Designing a minibinder for a spore coat protein U/FanG domain-containing protein from the Erythrobacter/Porphyrobacter group

Target sequence: MTQIAYRIGPIAAASALFVSAPALAQTLSYDLTAEVGQVCGVYNAEGQTIEVDFGALANTPADQFIGRAAGDVTYRCNVRAGFTRTVSSQNGGYLTLGGNTTGDPARRIQFTMQHWGADGFNYQQLTTPRVSTHRDTATNQRYLRGEDARVWFRAYGVRAPAAGGAPAGTRVFAGEYRDTVTITIMAN

Starting binder sequence: DIDDVDFSELDEMLKELGMEFEFFLFLDDGKVKLWVEVKDANGNKTTGVSTVPADEDNPNRVHLRMVFTRVGDSLKVRIYDKNGDLLFRYD

Here is the predicted structure of the unmutated complex.
């Protein structure tokens, strides 16, 4: 099963033959065989799982965030009808402590996602799955050629300032906060 | 196999002419389609889309014959399917 997209470039080094036959017709002939299997998905050079670490959010005020680039992905689809993209966060745009604790402010940290490129979106909390459809136009085969995109995340701080003789602390319990964001592609 | 084809001679011919050639094979409604674009020396584009007949025993396997004829500054392009029928023409 092969994906077929070939681009043959604009400029070669000139070949000069010295003098002086009359110009003749030059014919190039190519016999090609291809198997065109369906290729429609999202791809990453580092594999299908990307780890994003925001570091110590305990030192970041609650009205600020730490941003992280999550790397590049490529969308490629050789199906004319295009694809449906679902972007979902397991915990509705929260990093959570100990499973699904999105209802407990002391066990969650808000984060947002930006998807630049491939008809993406600006920073938003993925409280519900984001579903959209995409396809090439007659004059622009972006997904057939491979469309690069980039993903960024922002996680909001949890510092609680010092007050009443108490040292600075956090508004969440200590521990490891996690979520999984999934990009799912289904050919139409 | 199209992945094994050496297009270097075509690349040289096109560069001497100031032209570009590009093609894609893709799936549309279960059929293999060919998209072609020729860009001339002035940047004008000629495009075409055709259904490519597949093998009887493999509906995803197709065959093309692409013929590029240069006379002076002129280029003729002809692309044929496995039956010798014309899929794309440029003069």
């Amino acid at each position: 099963m092969t994906q077929i997209a070939y681009r043959i470039g604009p400029i070669a080094a000139a070949s000069a033959l010295f003098v002086s036959a009359p110009a003749l017709a030059q014919t190039l002939s190519y016999d090609l065989t291809a198997e065109v299997g369906q290729v429609c998905g999202v791809y990453n050079a580092e594999g299908q799982t990307i780890e994003v670490d925001f570091g110590a959010l305990a030192n970041t005020p609650a009205d600020q965030f730490i941003g992280r680039a999550a790397g590049d992905v490529t969308y490629r689809c050789n199906v004319r009808a295009g694809f449906t993209r679902t972007v979902s966060s397991q915990n509705g745009g929260y990093l959570t402590l100990g499973g699904n604790t999105t209802g407990d402010p002391a066990r969650r940290i808000q984060f947002t996602m930006q998807h630049w490129g491939a008809d993406g979106f600006n920073y938003q909390q993925l409280t519900t799955p984001r579903v959209s459809t995409h396809r090439d136009t007659a004059t622009n085969q972006r997904y057939l050629r491979g469309e690069d995109a980039r993903v960024w995340f922002r996680a909001y701080g949890v510092r609680a300032p010092a007050a009443g003789g108490a040292p600075a602390g956090t508004r969440v319990f200590a521990g490891e906060y996690r979520d999984t964001v999934t990009i799912t592609i289904m050919a139409n | 196999d199209i992945d094994d084809v050496d297009f270097s001679e075509l690349d040289e011919m096109l560069k001497e002419l100031g032209m570009e050639f590009e093609f894609f094979l893709f799936l549309d409604d279960g059929k293999v389609k060919l998209w072609v674009e020729v860009k001339d020396a002035n940047g004008n584009k000629t495009t075409g889309v055709s259904t490519v007949p597949a093998d009887e025993d493999n509906p995803n396997r197709v065959h093309l014959r692409m013929v590029f004829t240069r006379v002076g500054d002129s280029l003729k392009v002809r692309i044929y399917d496995k039956n010798g029928d014309l899929l794309f023409r440029y003069d």

All structures and binding effects described here come from computation, and none is an experimental measurement.

1. What does E22L do to the starting design, our initial template, whose Glu22 in strand 1 forms a salt bridge with the target's Arg145? It is predicted to weaken binding, so the template stays. Leu22 rests against the target's Arg7 but cannot pair with a charge, and the lost salt bridge is the likely cost.

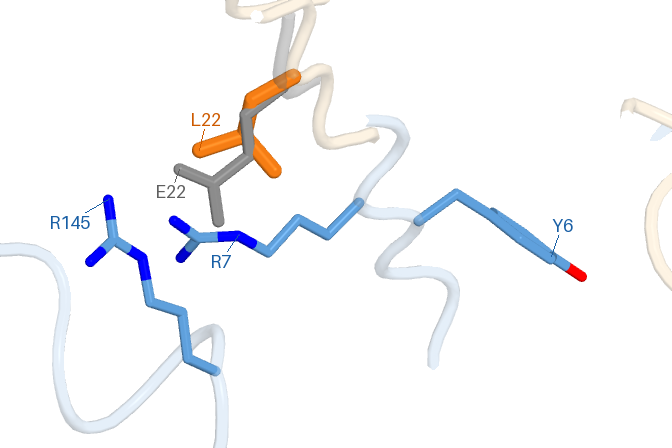
E22L near target Tyr6, Arg7 and Arg145, with the old side chain gray, the new one orange and target residues blue. Each close-up shows one of several predicted models, with close polar atoms joined by dashes; the discussion ignores those that don't recur across predictions.

2. Does M19L matter, at a binder loop residue that only grazes the target's Gly9 and Pro10? Predicted binding is essentially unchanged, and Met19 is kept. Leu19 makes no lasting contact with the target, which suggests that this position contributes little.

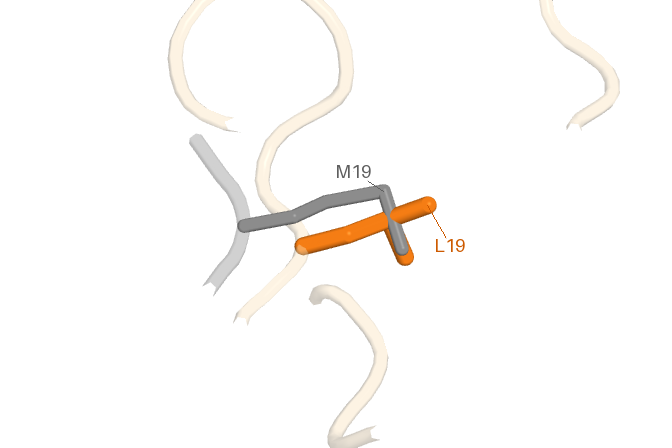
M19L, with no target residue near enough to be drawn.

3. How does the binder respond to F7Y/F24M/F26I? Its loop residue Phe7 sits against target Ile8, Tyr30 and Leu32, while in strand 1 Phe24 meets Ala5, Leu144 and Arg145, and Phe26 meets Asn78, Arg80 and Leu144. Predicted binding is greatly reduced, and the substitutions are dropped. The variant cannot be placed reliably on the target. A hydroxyl in a nonpolar patch or the loss of a ring could be responsible, but the effects cannot be separated.

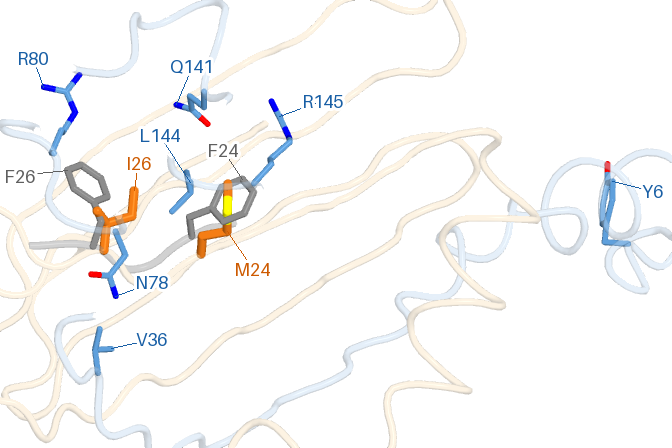
F26I and F24M among target residues including Asn78, Arg80, Leu144 and Arg145.

4. What comes of F26L/N60Y/M66Q? Binder Phe26 lies against target Asn78, Arg80 and Leu144, and loop residue Asn60 hydrogen-bonds to target Val36. Met66, in strand 4, pairs its backbone with target Tyr30 and touches Leu32. The variant is predicted to bind more weakly and is set aside. Its position on the target is uncertain. A polar glutamine beside Leu32 is one plausible cost, though either other substitution could contribute.

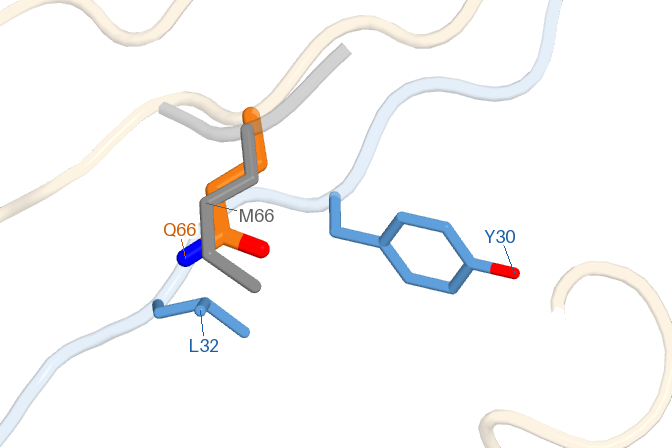
M66Q beside target Tyr30 and Leu32.

5. Suppose the binder's Phe26 changes along with strand 4, in F26R/R65M/R70M? Besides the ring's contact with target Asn78, Arg80 and Leu144, this involves Arg65's salt bridge to target Asp31 and Arg70's backbone pairing with target Gln26. The set is predicted to weaken binding severely, so the template stands. No dependable model of the complex emerges. Arg26 might repel the target's Arg80, and Met65 cannot form a salt bridge, but neither effect is tested alone.

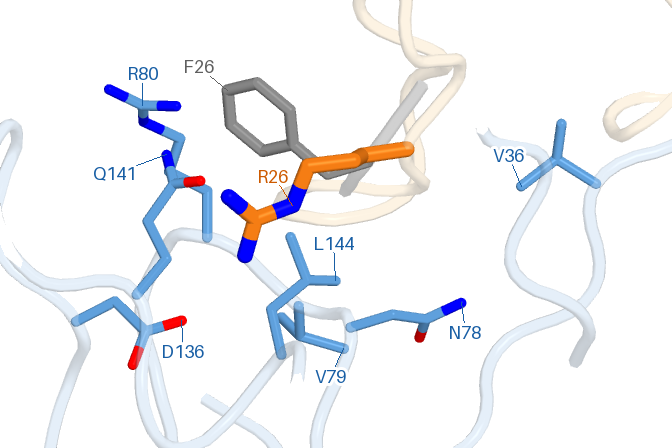
F26R with nearby target residues including Asn78, Arg80 and Leu144.

6. What happens with M13S/E20N/N60K? In the binder, Met13 of helix 1 contacts target Gln26 and Leu28, Glu20 of strand 1 brushes Pro10, and Asn60 hydrogen-bonds to and leans on Val36. Predicted binding is improved, and this variant becomes the template. Ser13 only skims target Gln26, and Asn20 lightly touches Ile8, Gly9 and Pro10. Lys60 keeps the backbone pairing and contact with Val36 but loses the additional hydrogen bond. These contacts do not explain the gain, and no single substitution can claim it.

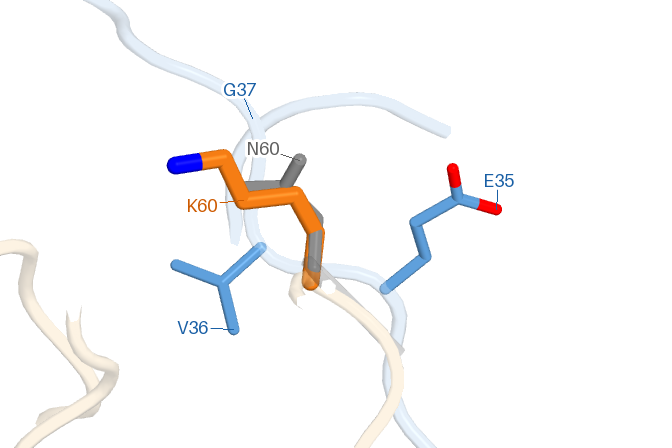
N60K alongside target Glu35, Val36 and Gly37.

7. Does R61L make a difference in strand 4, where the binder's Arg61 lies against target Thr33? The variant is predicted to bind about as tightly as the template, which is retained. Leu61 touches target Thr33 and Glu35. Leucine can apparently stand in for the nonpolar stem of arginine, with little need for the charge.

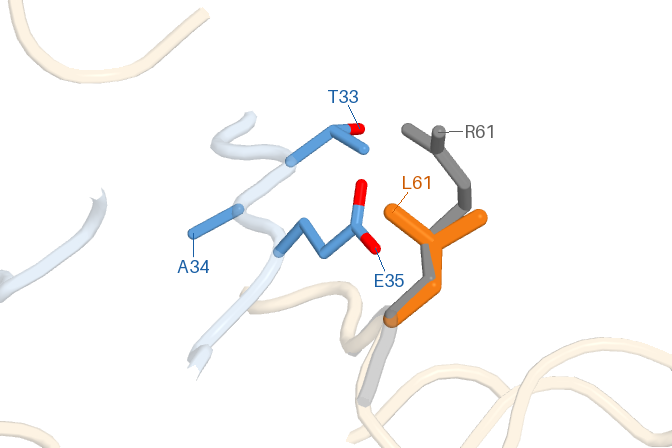
R61L next to target Thr33, Ala34 and Glu35.

8. How does E12R/F26M/R70Q fare? The binder's helical Glu12 has no regular partner on the target, Phe26 touches Asn78, Arg80 and Leu144, and Arg70 pairs through its backbone with Gln26. Predicted binding is reduced, and the template is left as it is. Arg12 also stays clear of the target and Gln70 preserves the pairing, but Met26 reaches only Leu144. Losing the ring's broad contact is the likeliest explanation, although it is not isolated.

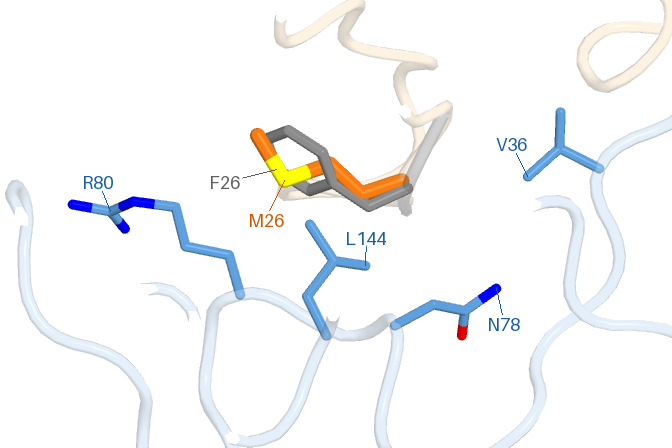
F26M with target Val36, Asn78, Arg80 and Leu144.

9. What follows from E37D, which shortens an acid in the binder's strand 2 that forms a salt bridge with target Arg145? There is no appreciable change in predicted binding, and Glu37 remains. Asp37 still makes the bridge, so either length seems to serve. Elsewhere, binder Ile2 loses touch with target Ile4, and binder Lys15 with Ile11, at no evident cost.

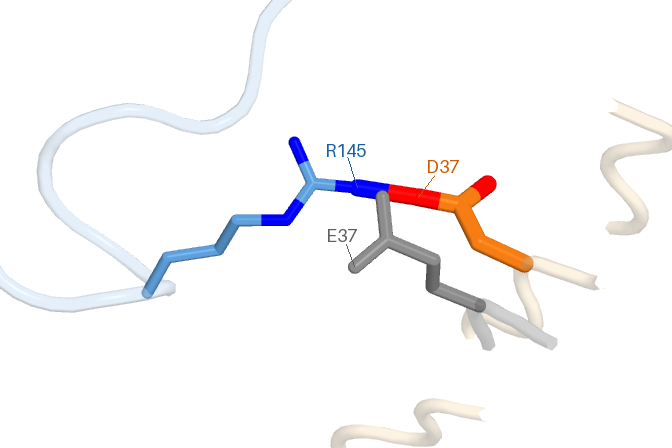
E37D and target Arg145.

10. What about K15R in helix 1, where the binder's Lys15 rests on target Ile11 and Ala12? Predicted binding stays about level, and the substitution is not adopted. Arg15 makes only glancing contact with target Pro10 and Ile11, suggesting that this loop offers little grip to either basic side chain.

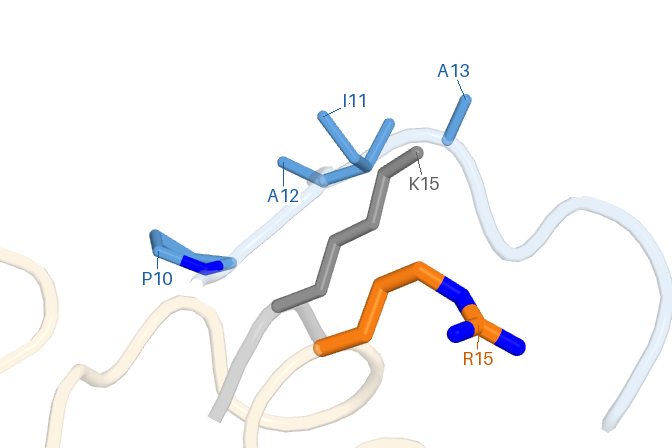
K15R near target Pro10, Ile11, Ala12 and Ala13.

11. Where does K15L/F21Y/D28L lead? Binder Lys15 touches target Ile11 and Ala12, while in strand 1 Phe21 shares backbone hydrogen bonds with Ile8 and Asp28 lies against Arg80. The variant is predicted to bind much more weakly and is discarded. Its placement is too doubtful for contacts to be read. Removing an acid beside Arg80 or adding a hydroxyl at position 21 might hurt, but the cause is unresolved.

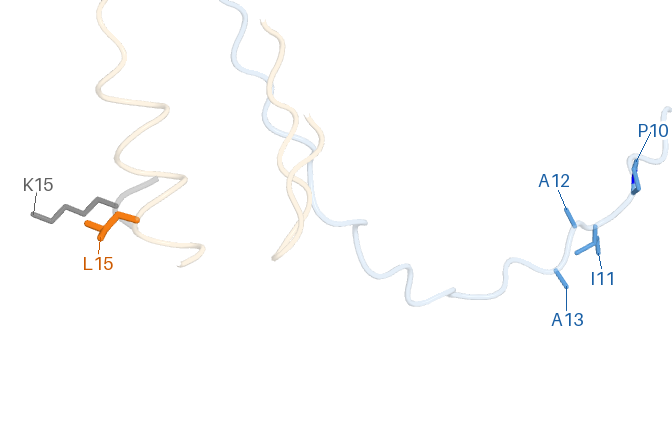
K15L beside the target loop from Pro10 to Ala13.

12. What is the effect of V32I, which enlarges a residue in the binder's strand 2 that touches target Val36? It is predicted to strengthen binding and is carried into the template. Ile32 has the same partner, Val36. Its extra carbon probably fills this nonpolar contact more snugly, while keeping the branched shape that suits a strand.

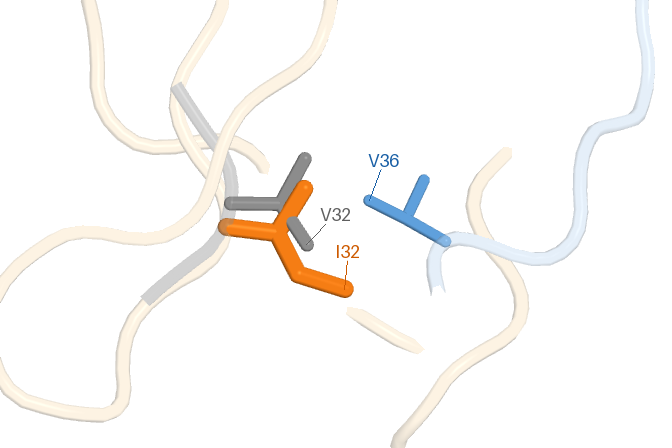
V32I against target Val36.

13. How does K15R behave in this template, where the binder's Lys15 has no persistent target contact? Predicted binding is much the same, so lysine stays. Arg15 just brushes target Pro10 and Ala16, probably too lightly to matter.

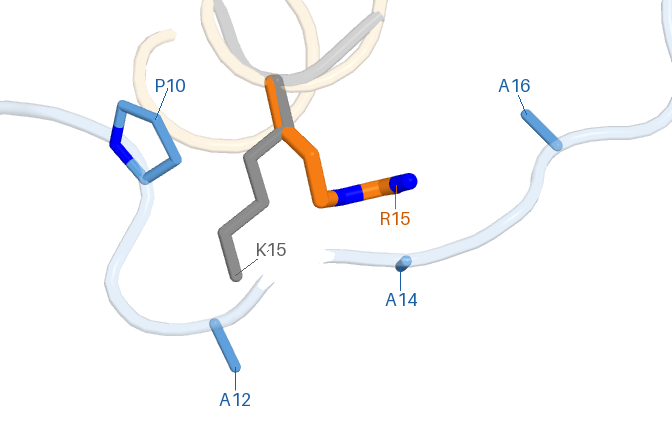
K15R near target Pro10, Ala12, Ala14 and Ala16, with the old binder superimposed on the new pose.

14. What results from F24A/L27N/P59S? Binder Phe24 contacts target Leu144 and Arg145. Leu27, in the same strand, touches target Val36 and Gln38 and pairs its backbone with Asn78 and Arg80, while loop residue Pro59 has no regular contact. Predicted binding is sharply reduced, and the template holds. The modelling finds no trustworthy arrangement for the complex. A polar asparagine may suit the nonpolar site at Val36 poorly, though this trial cannot single it out.

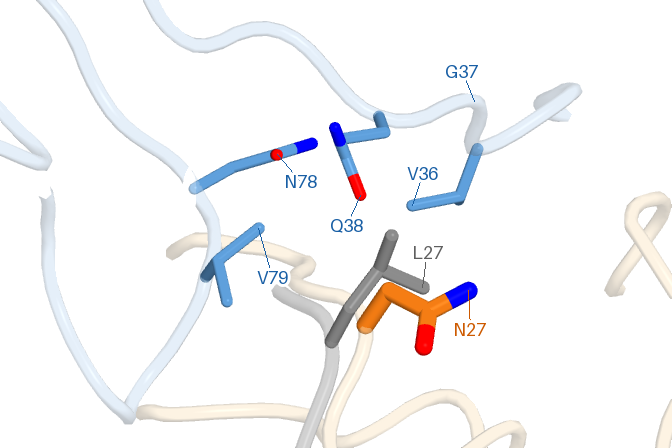
L27N near target Val36, Gln38 and Asn78, with the variant superimposed on the earlier design's pose.

15. And L25I, which exchanges the binder's Leu25, a strand 1 residue touching target Val36, for its isomer? It is predicted to weaken binding greatly, so leucine is kept. Ile25 still touches Val36 and also reaches target Ile4, but the salt bridge from binder Glu37 to target Arg145 disappears. Branching closer to the backbone may shift how the binder sits, at a cost that the added contact does not repay.

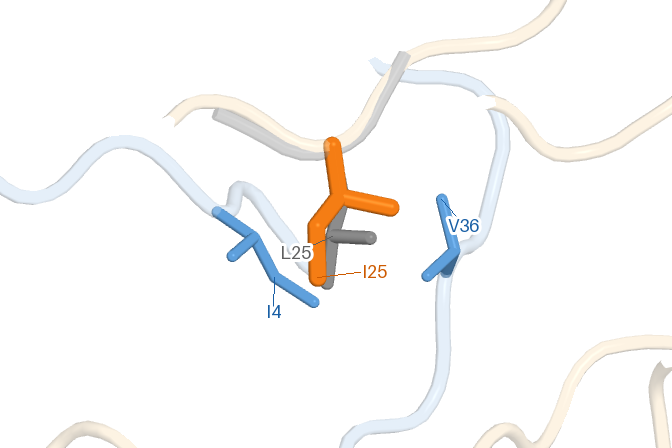
L25I with target Ile4 and Val36, the old binder overlaid on the new pose.

16. What does K15R/N20S/F24A do, given that binder Lys15 and Asn20 now make no lasting target contact and Phe24 lies against Leu144 and Arg145? The variant is predicted to bind more tightly and becomes the template. Arg15 rests on target Pro10, Ser20 grazes Ile8 through Pro10, and Ala24 touches Ala5 and Leu144. Binder Asp11 gains a hydrogen bond to the backbone of target Gly9, Leu14 meets Gly9, and Phe21 meets Ile8. Smaller side chains may let this edge settle closer, though the credit cannot be divided. Since Ala24 is tolerated here, L27N or P59S looks the likelier problem in trial 14.

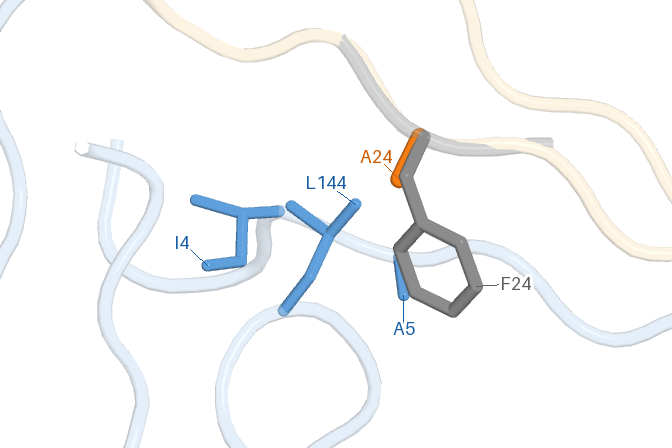
F24A near target Ile4, Ala5 and Leu144, with the old binder overlaid on the new pose.

The best design overall comes from trial 16. It differs from the start by M13S/K15R/E20S/F24A/V32I/N60K and is predicted to bind far more tightly, with a confidently modelled interface.

Final binder sequence: DIDDVDFSELDESLRELGMSFEFALFLDDGKIKLWVEVKDANGNKTTGVSTVPADEDNPKRVHLRMVFTRVGDSLKVRIYDKNGDLLFRYD

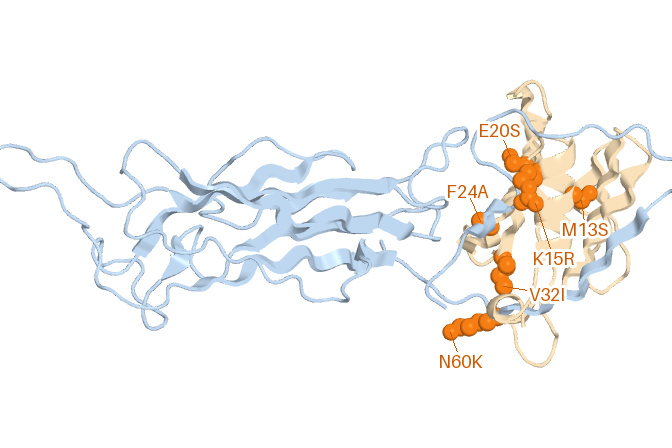
The whole final complex, with the target pale blue, the binder pale orange and side chains that differ from the start as orange spheres.

The predictions favor a binder that pairs its backbone with the target's strands. Binder positions 60 to 70 run along target Val36 to Gln26, while Phe21 and Phe23 pair with target Ile8 and Tyr6, and Leu27 with Asn78 and Arg80. Nonpolar binder residues, including Ile2, Val5, Phe7, Leu10, Met66 and Phe68, cover the surface formed by target Tyr6, Ile8, Tyr30 and Leu32.

Around the target's Val36, shape appears to matter as much as hydrophobicity: the models prefer leucine at binder position 25 and isoleucine at 32. Leu27 and Phe26 are also worth keeping, although their replacements were tried only in combination. The target's Arg145 favors acidic partners, with glutamate at binder position 22, which finally reaches target Arg7 too, and either acid at 37. Binder position 24 can be small, and 15, 19 and 61 tolerate some variation.

The predictions argue against isoleucine at binder position 25 and against losing the charge at 22. More tentatively, they discourage replacing the ring at 26 or introducing polar groups at 7, 27 and 66.